# Reading a minibinder interface on a DUF1805 protein

Target, a bacterial DUF1805 domain-containing protein: MLKVEVEKGPNGRIILMDSITKVTADDAGTIVVSASHGGASSGEFACEVPLKIVFFNDAGVGKDDAGIAALSMLQERGVAAGATSHTSGRIGEAQDMWDHGEISHLNDAAKALGLTVGGSLRDQLQKLVETGL

Starting minibinder, 83 residues: SVDIDITKESLTPAETKQAIHQLLDEYIEIGGDREKLKEVIREFPLIHVQQMEGMVGLFKAKVNDSIINDVKELIEEVRKEKQ

Predicted structure:
């Protein structure tokens, strides 16, 4: 499974992970692009480490917002979180999510950082780590 | 795919939880294709399948109920095939 740093700038580091199960304590304070679905089980893995920002696949959202439940879990902890649309990137392929992912959902903490729904995940995160939004 | 060492005699609780989560990701990606997920589960030795079966209930209410119930069923079916 992929786990690689793809960006390093004044405002942070971006780590790609094919699965959120690859998060470790060494990732604390980083921006994680995780190709896992954004359900509550993914939220539990992400909540184990104090991440700066974390992204998931929205998995088509589903009944009762099950595919993005992680976003509200992370919001309760003040952690910025979002998701890319299931049609713009494959679950389990963080490189695909990075290359093609389009932001479909954001929690309030992520919106407060200046992230917006729509458009390229990569473009927005690259701008954030280089100069800020 | 699942990134767990299938040559180990048994998984730790943490490894078992990771394996189940990765199976959930795989199942969603393949559009709920039950036979394809069974082929992934068949790659595990019987002991790992038993460990996953014993822990999968902890994922209840943490993903879509239909998805977790399917994955639980498929783990059980593969365990029965190997016994």
């Amino acid at each position: 499974m992929l786990k690689v740093e793809v960006e390093k700038g004044p405002n942070g580091r971006i780590i790609l992970m094919d699965s959120i199960t690859k998060v470790t304590a060494d990732d604390a304070g980083t921006i994680v692009v995780s190709a896992s679905h954004g359900g509550a089980s993914s939220g539990e893995f992400a909540c184990e480490v104090p991440l700066k920002i974390v992204f998931f696949n929205d998995a088509g959202v589903g009944k009762d917002d099950a595919g993005i439940a992680a976003l509200s879990m992370l919001q309760e902890r003040g952690v910025a979180a979002g998701a890319t649309s299931h049609t713009s990137g494959r679950i389990g392929e963080a490189q695909d999510m990075w290359d093609h992912g389009e932001i479909s959902h954001l929690n309030d903490a992520a919106k407060a950082l200046g992230l917006t729904v729509g458009g390229s995940l990569r473009d927005q995160l690259q701008k954030l780590v280089e100069t800020g939004l | 795919s699942v990134d767990i060492d299938i040559t180990k005699e048994s998984l730790t609780p943490a490894e078992t939880k990771q394996a189940i989560h990765q199976l959930l990701d795989e199942y969603i990606e393949i559009g709920g294709d039950r036979e394809k997920l069974k082929e992934v589960i068949r790659e595990f030795p019987l002991i790992h399948v038993q460990q996953m079966e014993g822990m999968v209930g902890l994922f209840k209410a943490k993903v879509n109920d239909s998805i977790i119930n399917d994955v639980k069923e498929l783990i059980e079916e593969v365990r029965k095939e190997k016994q």

The target site spans helical residues T21, K22, S41, S42 and F45 and loop residues including M1, S36, H37 and I91. The binder meets it with helix 1, part of helix 3 and nearby loops. All structures and binding effects here are computed, not measured, and may be mistaken. Each variant is compared with the parent sequence, the best design so far.

## 1. K62D

Problem: Quick sanity check on K62D: gain, loss, or wash?

Solution: A large predicted gain. The binder's loop lysine forms a salt bridge with target E44. Aspartate gives that up but hydrogen-bonds to the target's A40 and S41 backbone and S41 side chain. A short carboxylate plausibly suits these closely spaced donors. K62D carries forward.

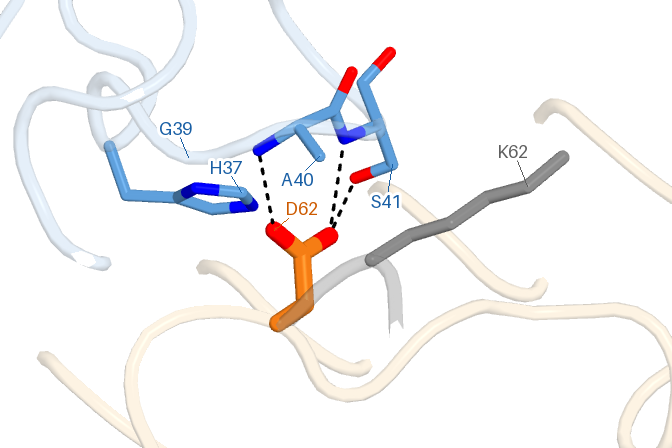
K62D beside target G39, A40 and S41, with the old side chain overlaid in gray, the new in orange and target residues in blue. In every panel, a dashed line is a polar contact in that particular model; a bond that most other predictions lack is treated as absent in the text.

## 2. A14R and E29K

Problem: Your verdict on A14R with E29K: help, hindrance, or neither?

Solution: A predicted help. In helix 1, where alanine makes no steady contact, R14 reaches the target's T21 and V23 backbone, F45 ring and E48 carboxylate. Binder position 29 switches its salt bridge from target R90 to E93. Either new charge pair could contribute, and both substitutions are kept.

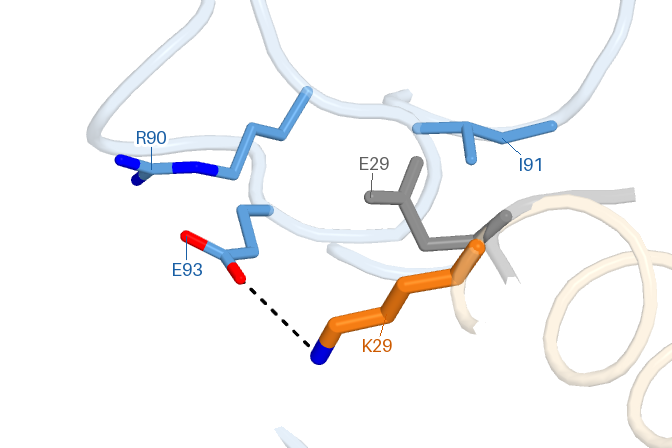
E29K beside target R90, I91 and E93.

## 3. D3I, D25E and A61Q

Problem: How does a variant with D3I, D25E and A61Q compare with the parent sequence?

Solution: It is predicted to underperform badly. Isoleucine at binder loop position 3 cannot keep the salt bridge to target K22. The longer E25 retains its hydrogen bonds but leaves target I91, while loop residue Q61 stays peripheral. Either loss could matter.

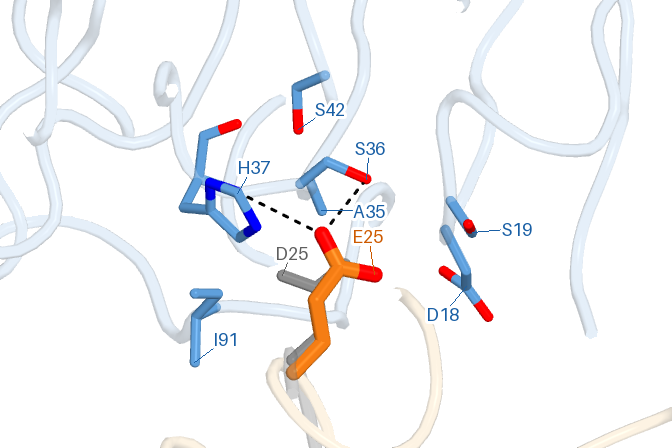
D25E beside target S36, H37 and I91.

## 4. Q18M

Problem: Does Q18M bring stronger binding?

Solution: No; predicted binding is about the same. Methionine in helix 1 still rests against target T21 and adds F45, but binder R14 loses its hydrogen bond to T21. The effects may cancel, and Q18 stays.

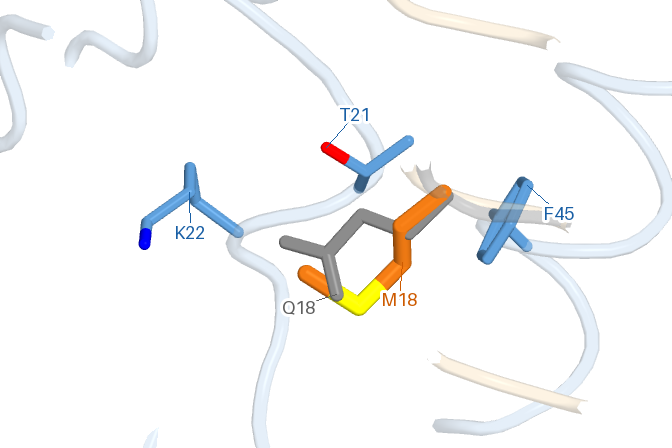
Q18M beside target T21, K22 and F45.

## 5. D25P, F59Y and A61K

Problem: D25P, F59Y and A61K together: gain, loss, or wash?

Solution: A large computed loss. Proline removes binder D25's hydrogen bonds to target S36 and H37 and may distort helix 1, where I28 and K29 also lose contacts. Binder positions 59 and 61 keep their partners, making proline the likeliest, though unproven, cause.

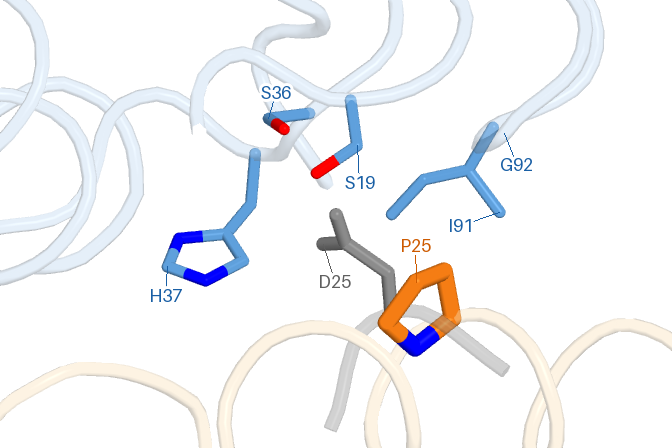
D25P near target S36, H37, I91 and G92.

## 6. R14K and F59D

Problem: Would you call R14K with F59D a help, a hindrance, or neither?

Solution: A predicted hindrance. Binder K14 keeps only the salt bridge to target E48. In helix 3, D59 gives up phenylalanine's contact with target S41 and puts negative charge near E44. Repulsion is a plausible cost, but the two substitutions are not separated.

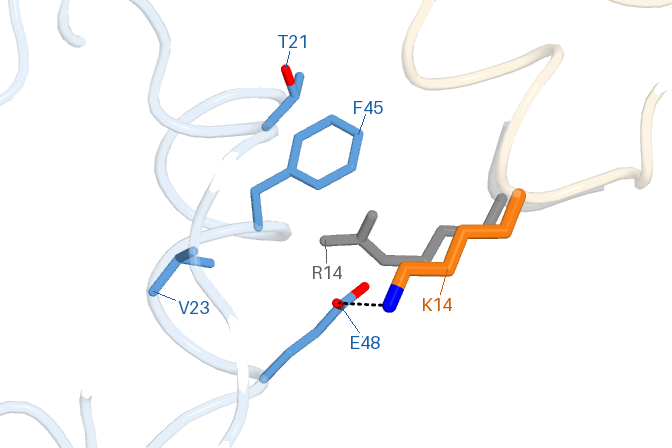
R14K beside target T21, V23, F45 and E48.

## 7. Q18K, Q22M and L24I

Problem: How do Q18K, Q22M and L24I fare against the parent sequence?

Solution: They are expected to underperform. In helix 1, M22 still touches target M1 but cannot supply glutamine's hydrogen bond to T21. Binder K18 adds contact with target F45, I24 remains marginal, and R14 also loses its bond to T21. Poorer hydrogen bonding around that threonine may explain the decline.

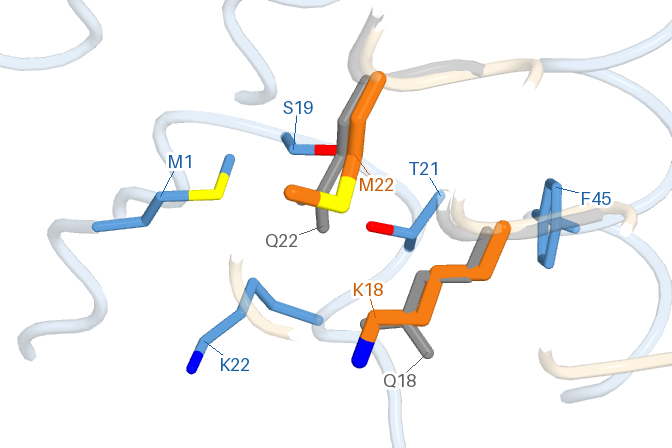
Q22M and Q18K near target M1, T21 and F45.

## 8. E9P, L24I and Y27F

Problem: Do E9P, L24I and Y27F strengthen binding?

Solution: No; modelled binding roughly matches that of the parent sequence. Binder loop position 9 and helix position 27 have no lasting target partner, and position 24 only grazes target H37. The interface is essentially unchanged, and the variant is set aside.

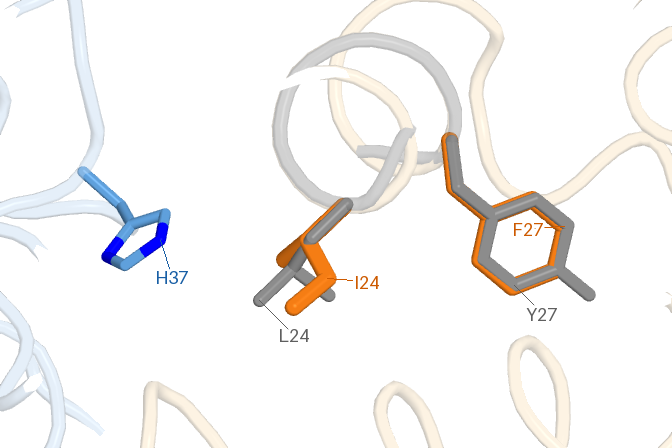
L24I and Y27F with target H37.

## 9. L24F, I28L and A61M

Problem: Quick check on L24F, I28L and A61M: gain, loss, or wash?

Solution: A predicted loss. Binder L28 keeps isoleucine's partners, target H37 and I91, while F24 and M61 hardly reach the target. Elsewhere, binder R14 and K29 shed contacts as K17 gains some. The contacts offer no clear explanation.

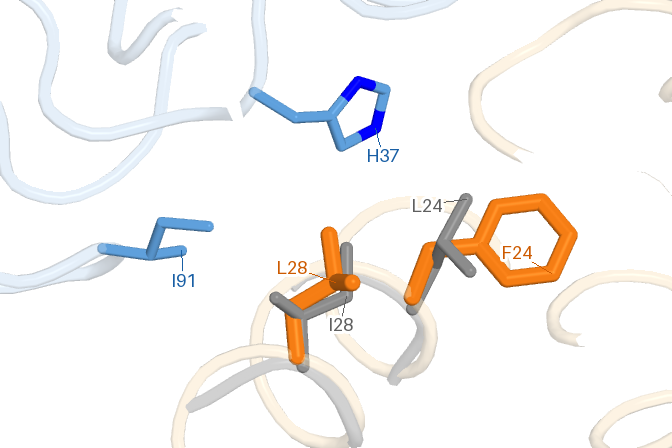
I28L and L24F beside target H37 and I91.

## 10. R14K and H21F

Problem: What is your verdict on R14K with H21F: help, hindrance, or neither?

Solution: A severe hindrance in the prediction. In helix 1, F21 touches more of the target than histidine does but loses the hydrogen bond to target S42. Binder K14 again holds only target E48. The pocket may need a polar ring, although H21F is not tested alone.

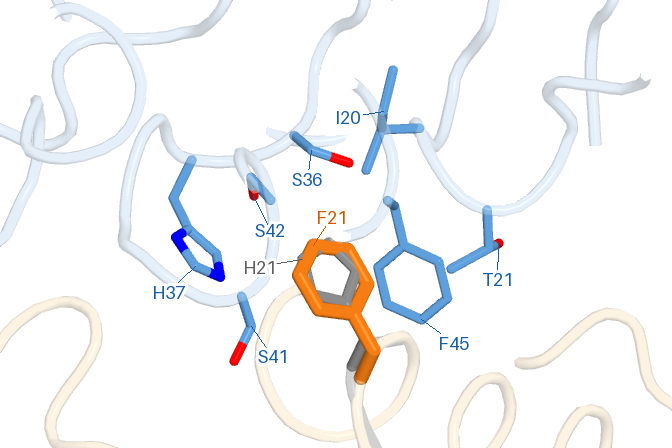
H21F among target T21, H37, S41, S42 and F45.

## 11. D3Y, Q18N and L24N

Problem: How would you rate D3Y, Q18N and L24N against the parent sequence?

Solution: The variant is predicted to fall far short. Binder Y3 loses aspartate's hold on target M1 and K22. Binder N18 still meets target T21 and N24 still skims H37, though binder R14 and H21 lose contacts. The missing salt bridge is one reasonable suspect.

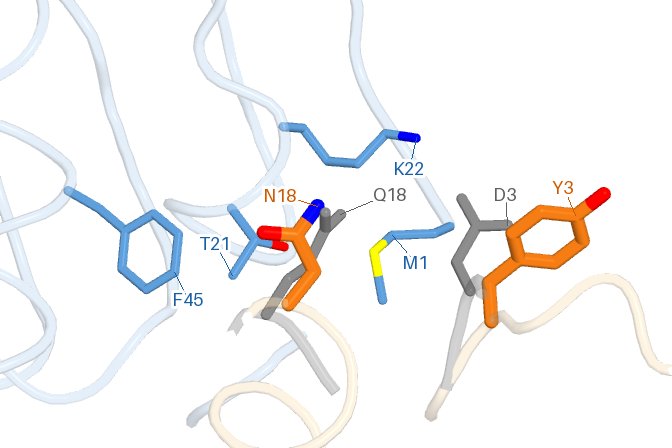
Q18N and D3Y with target M1, T21 and K22.

## 12. L24I, K29Y and A61G

Problem: Do L24I, K29Y and A61G bring about stronger binding?

Solution: Yes, stronger binding is predicted. Binder Y29 trades the salt bridge with target E93 for a hydrogen bond and lies against R90 as well as I91. Binder I24 and G61 stay at the fringe. Broader packing or a more flexible loop might help, but neither is isolated. All three substitutions carry forward.

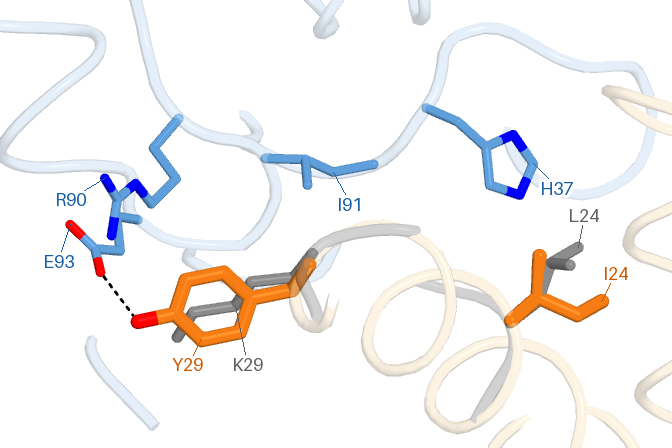
K29Y and L24I with target H37, R90, I91 and E93.

## 13. Q18R and D62E

Problem: Is Q18R with D62E a gain, a loss, or a wash?

Solution: A computed loss. Binder R18 bonds to the target's T21 backbone but brings positive charge near K22, and binder R14 loses its backbone partners. The longer E62 reaches target H37 while releasing A40. Competition between the arginines or a poorer loop fit could be responsible.

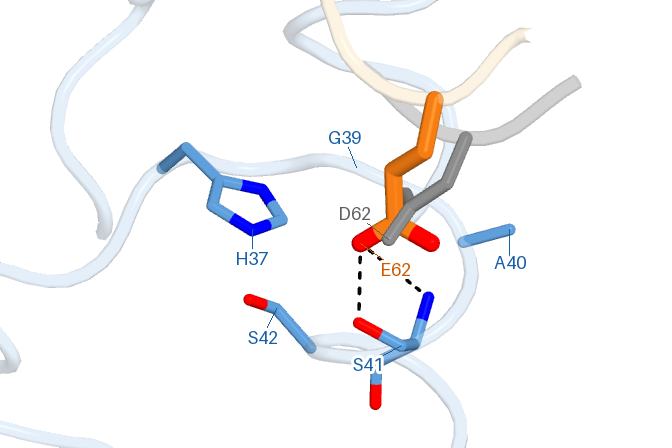
D62E beside target H37, G39, A40 and S41.

## 14. D3H, K17Y and I28A

Problem: Do D3H, K17Y and I28A help, hinder, or do neither?

Solution: They are predicted to hinder greatly. Binder H3 bonds to target M1 but forfeits the K22 salt bridge, and the small A28 no longer reaches target H37. In helix 1, Y17 engages target S41, E44 and F45, apparently too little to offset these losses and that of binder R14's hydrogen bonds.

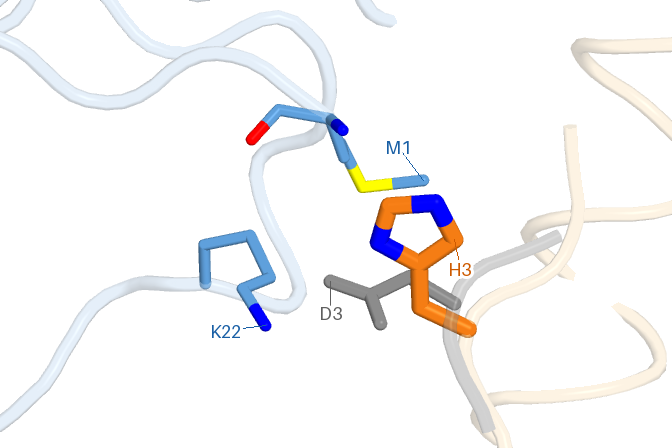
D3H beside target M1 and K22.

## 15. V2M, Q18H and Q22S

Problem: How do V2M, Q18H and Q22S affect the binder?

Solution: It is expected to underperform the parent sequence. Binder S22 seems too short to keep glutamine's grip on target M1 and T21. Binder H18 gains a hydrogen bond to target T21, but R14 loses its bonds to that stretch of backbone. Binder loop position 2 remains peripheral.

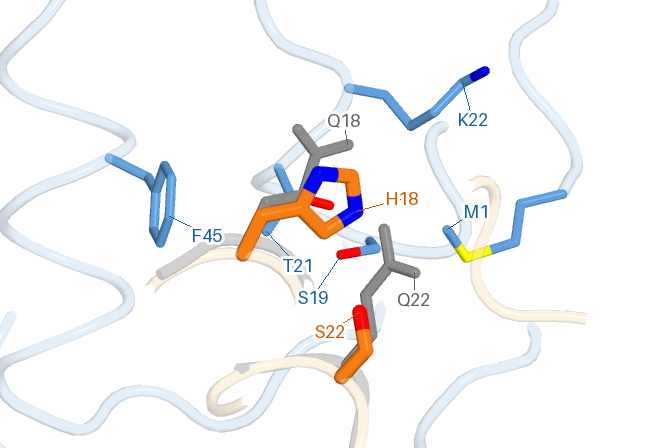
Q18H and Q22S near target M1, T21 and F45.

## 16. D3N and I28N

Problem: Does D3N with I28N tighten binding?

Solution: No, predicted binding weakens sharply. Binder N3 hydrogen-bonds to target K22 but lacks the charge for a salt bridge, and polar N28 keeps target I91 while losing H37. Lost charge, lost hydrophobic packing or both may account for the drop.

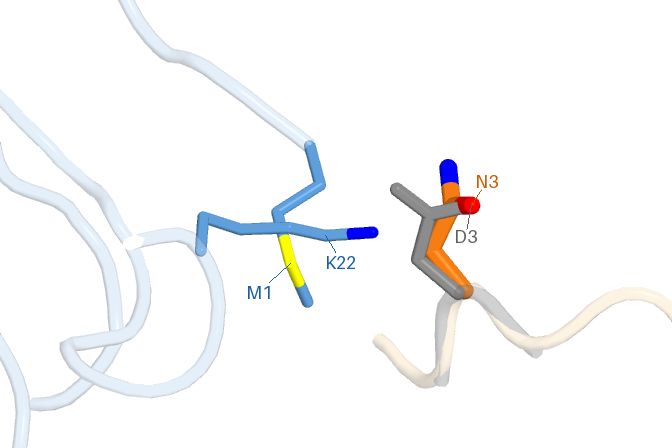
D3N beside target M1 and K22.

## 17. I6P, R14K and Y29K

Problem: Quick check on I6P, R14K and Y29K: gain, loss, or wash?

Solution: A predicted wash. Binder loop position 6 stays clear of the target. Binder K14 and K29 have fewer partners than arginine and tyrosine but form salt bridges with target E48 and E93, respectively. Binder Q18 gains contacts with target T21 and F45, perhaps compensating. The parent sequence stands.

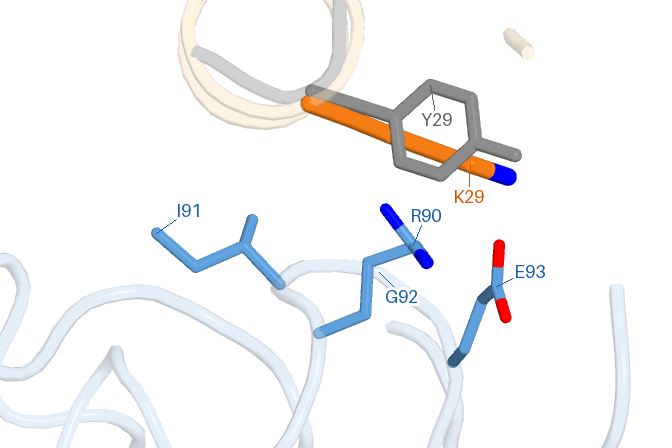
Y29K beside target R90, I91 and E93.

## What this target wants from a binder

The best design is variant 12, predicted to be far better than the start, from which it differs by A14R, L24I, E29Y, A61G and K62D.

Its sequence: SVDIDITKESLTPRETKQAIHQLIDEYIYIGGDREKLKEVIREFPLIHVQQMEGMVGLFKGDVNDSIINDVKELIEEVRKEKQ

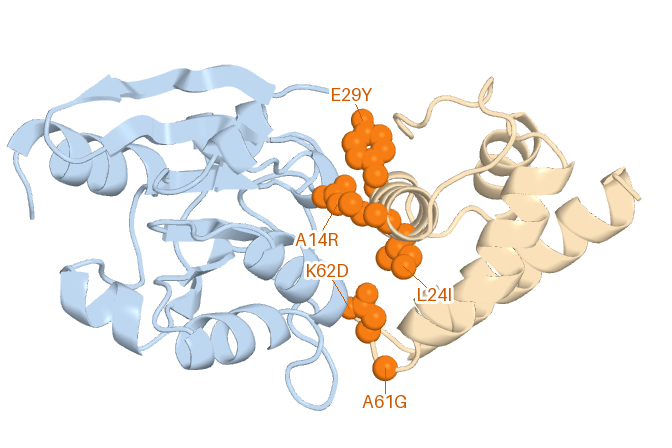
The final complex, with the target pale blue, the binder pale orange and side chains that differ from the start as orange spheres.

The predictions most clearly favor aspartate at binder position 62, accepting hydrogen bonds from target A40 and S41. It is the only improvement traced to a single substitution.

Along helix 1, they favor polar side chains with specific partners: H21 for target S42 and H37, Q22 for target T21, and D25 for target S36 and the H37 backbone. Hydrophobic I28 covers target H37 and I91. Outside that helix, acidic D3 pairs with target K22 and aromatic F59 rests on target S41. These preferences are inferred from combined substitutions.

The predictions also favor a positive residue at binder position 14, facing target E48, and a partner for target E93 at position 29. Arginine and tyrosine fill these roles, though a variant with lysine at both does about as well.

Changes to avoid in the binder, by the same predictions, include removing the charge at position 3, replacing H21 or D25, shrinking I28, and placing like charges near target K22 or E44. Extra contact alone is a poor guide when it costs a well-placed hydrogen bond or salt bridge.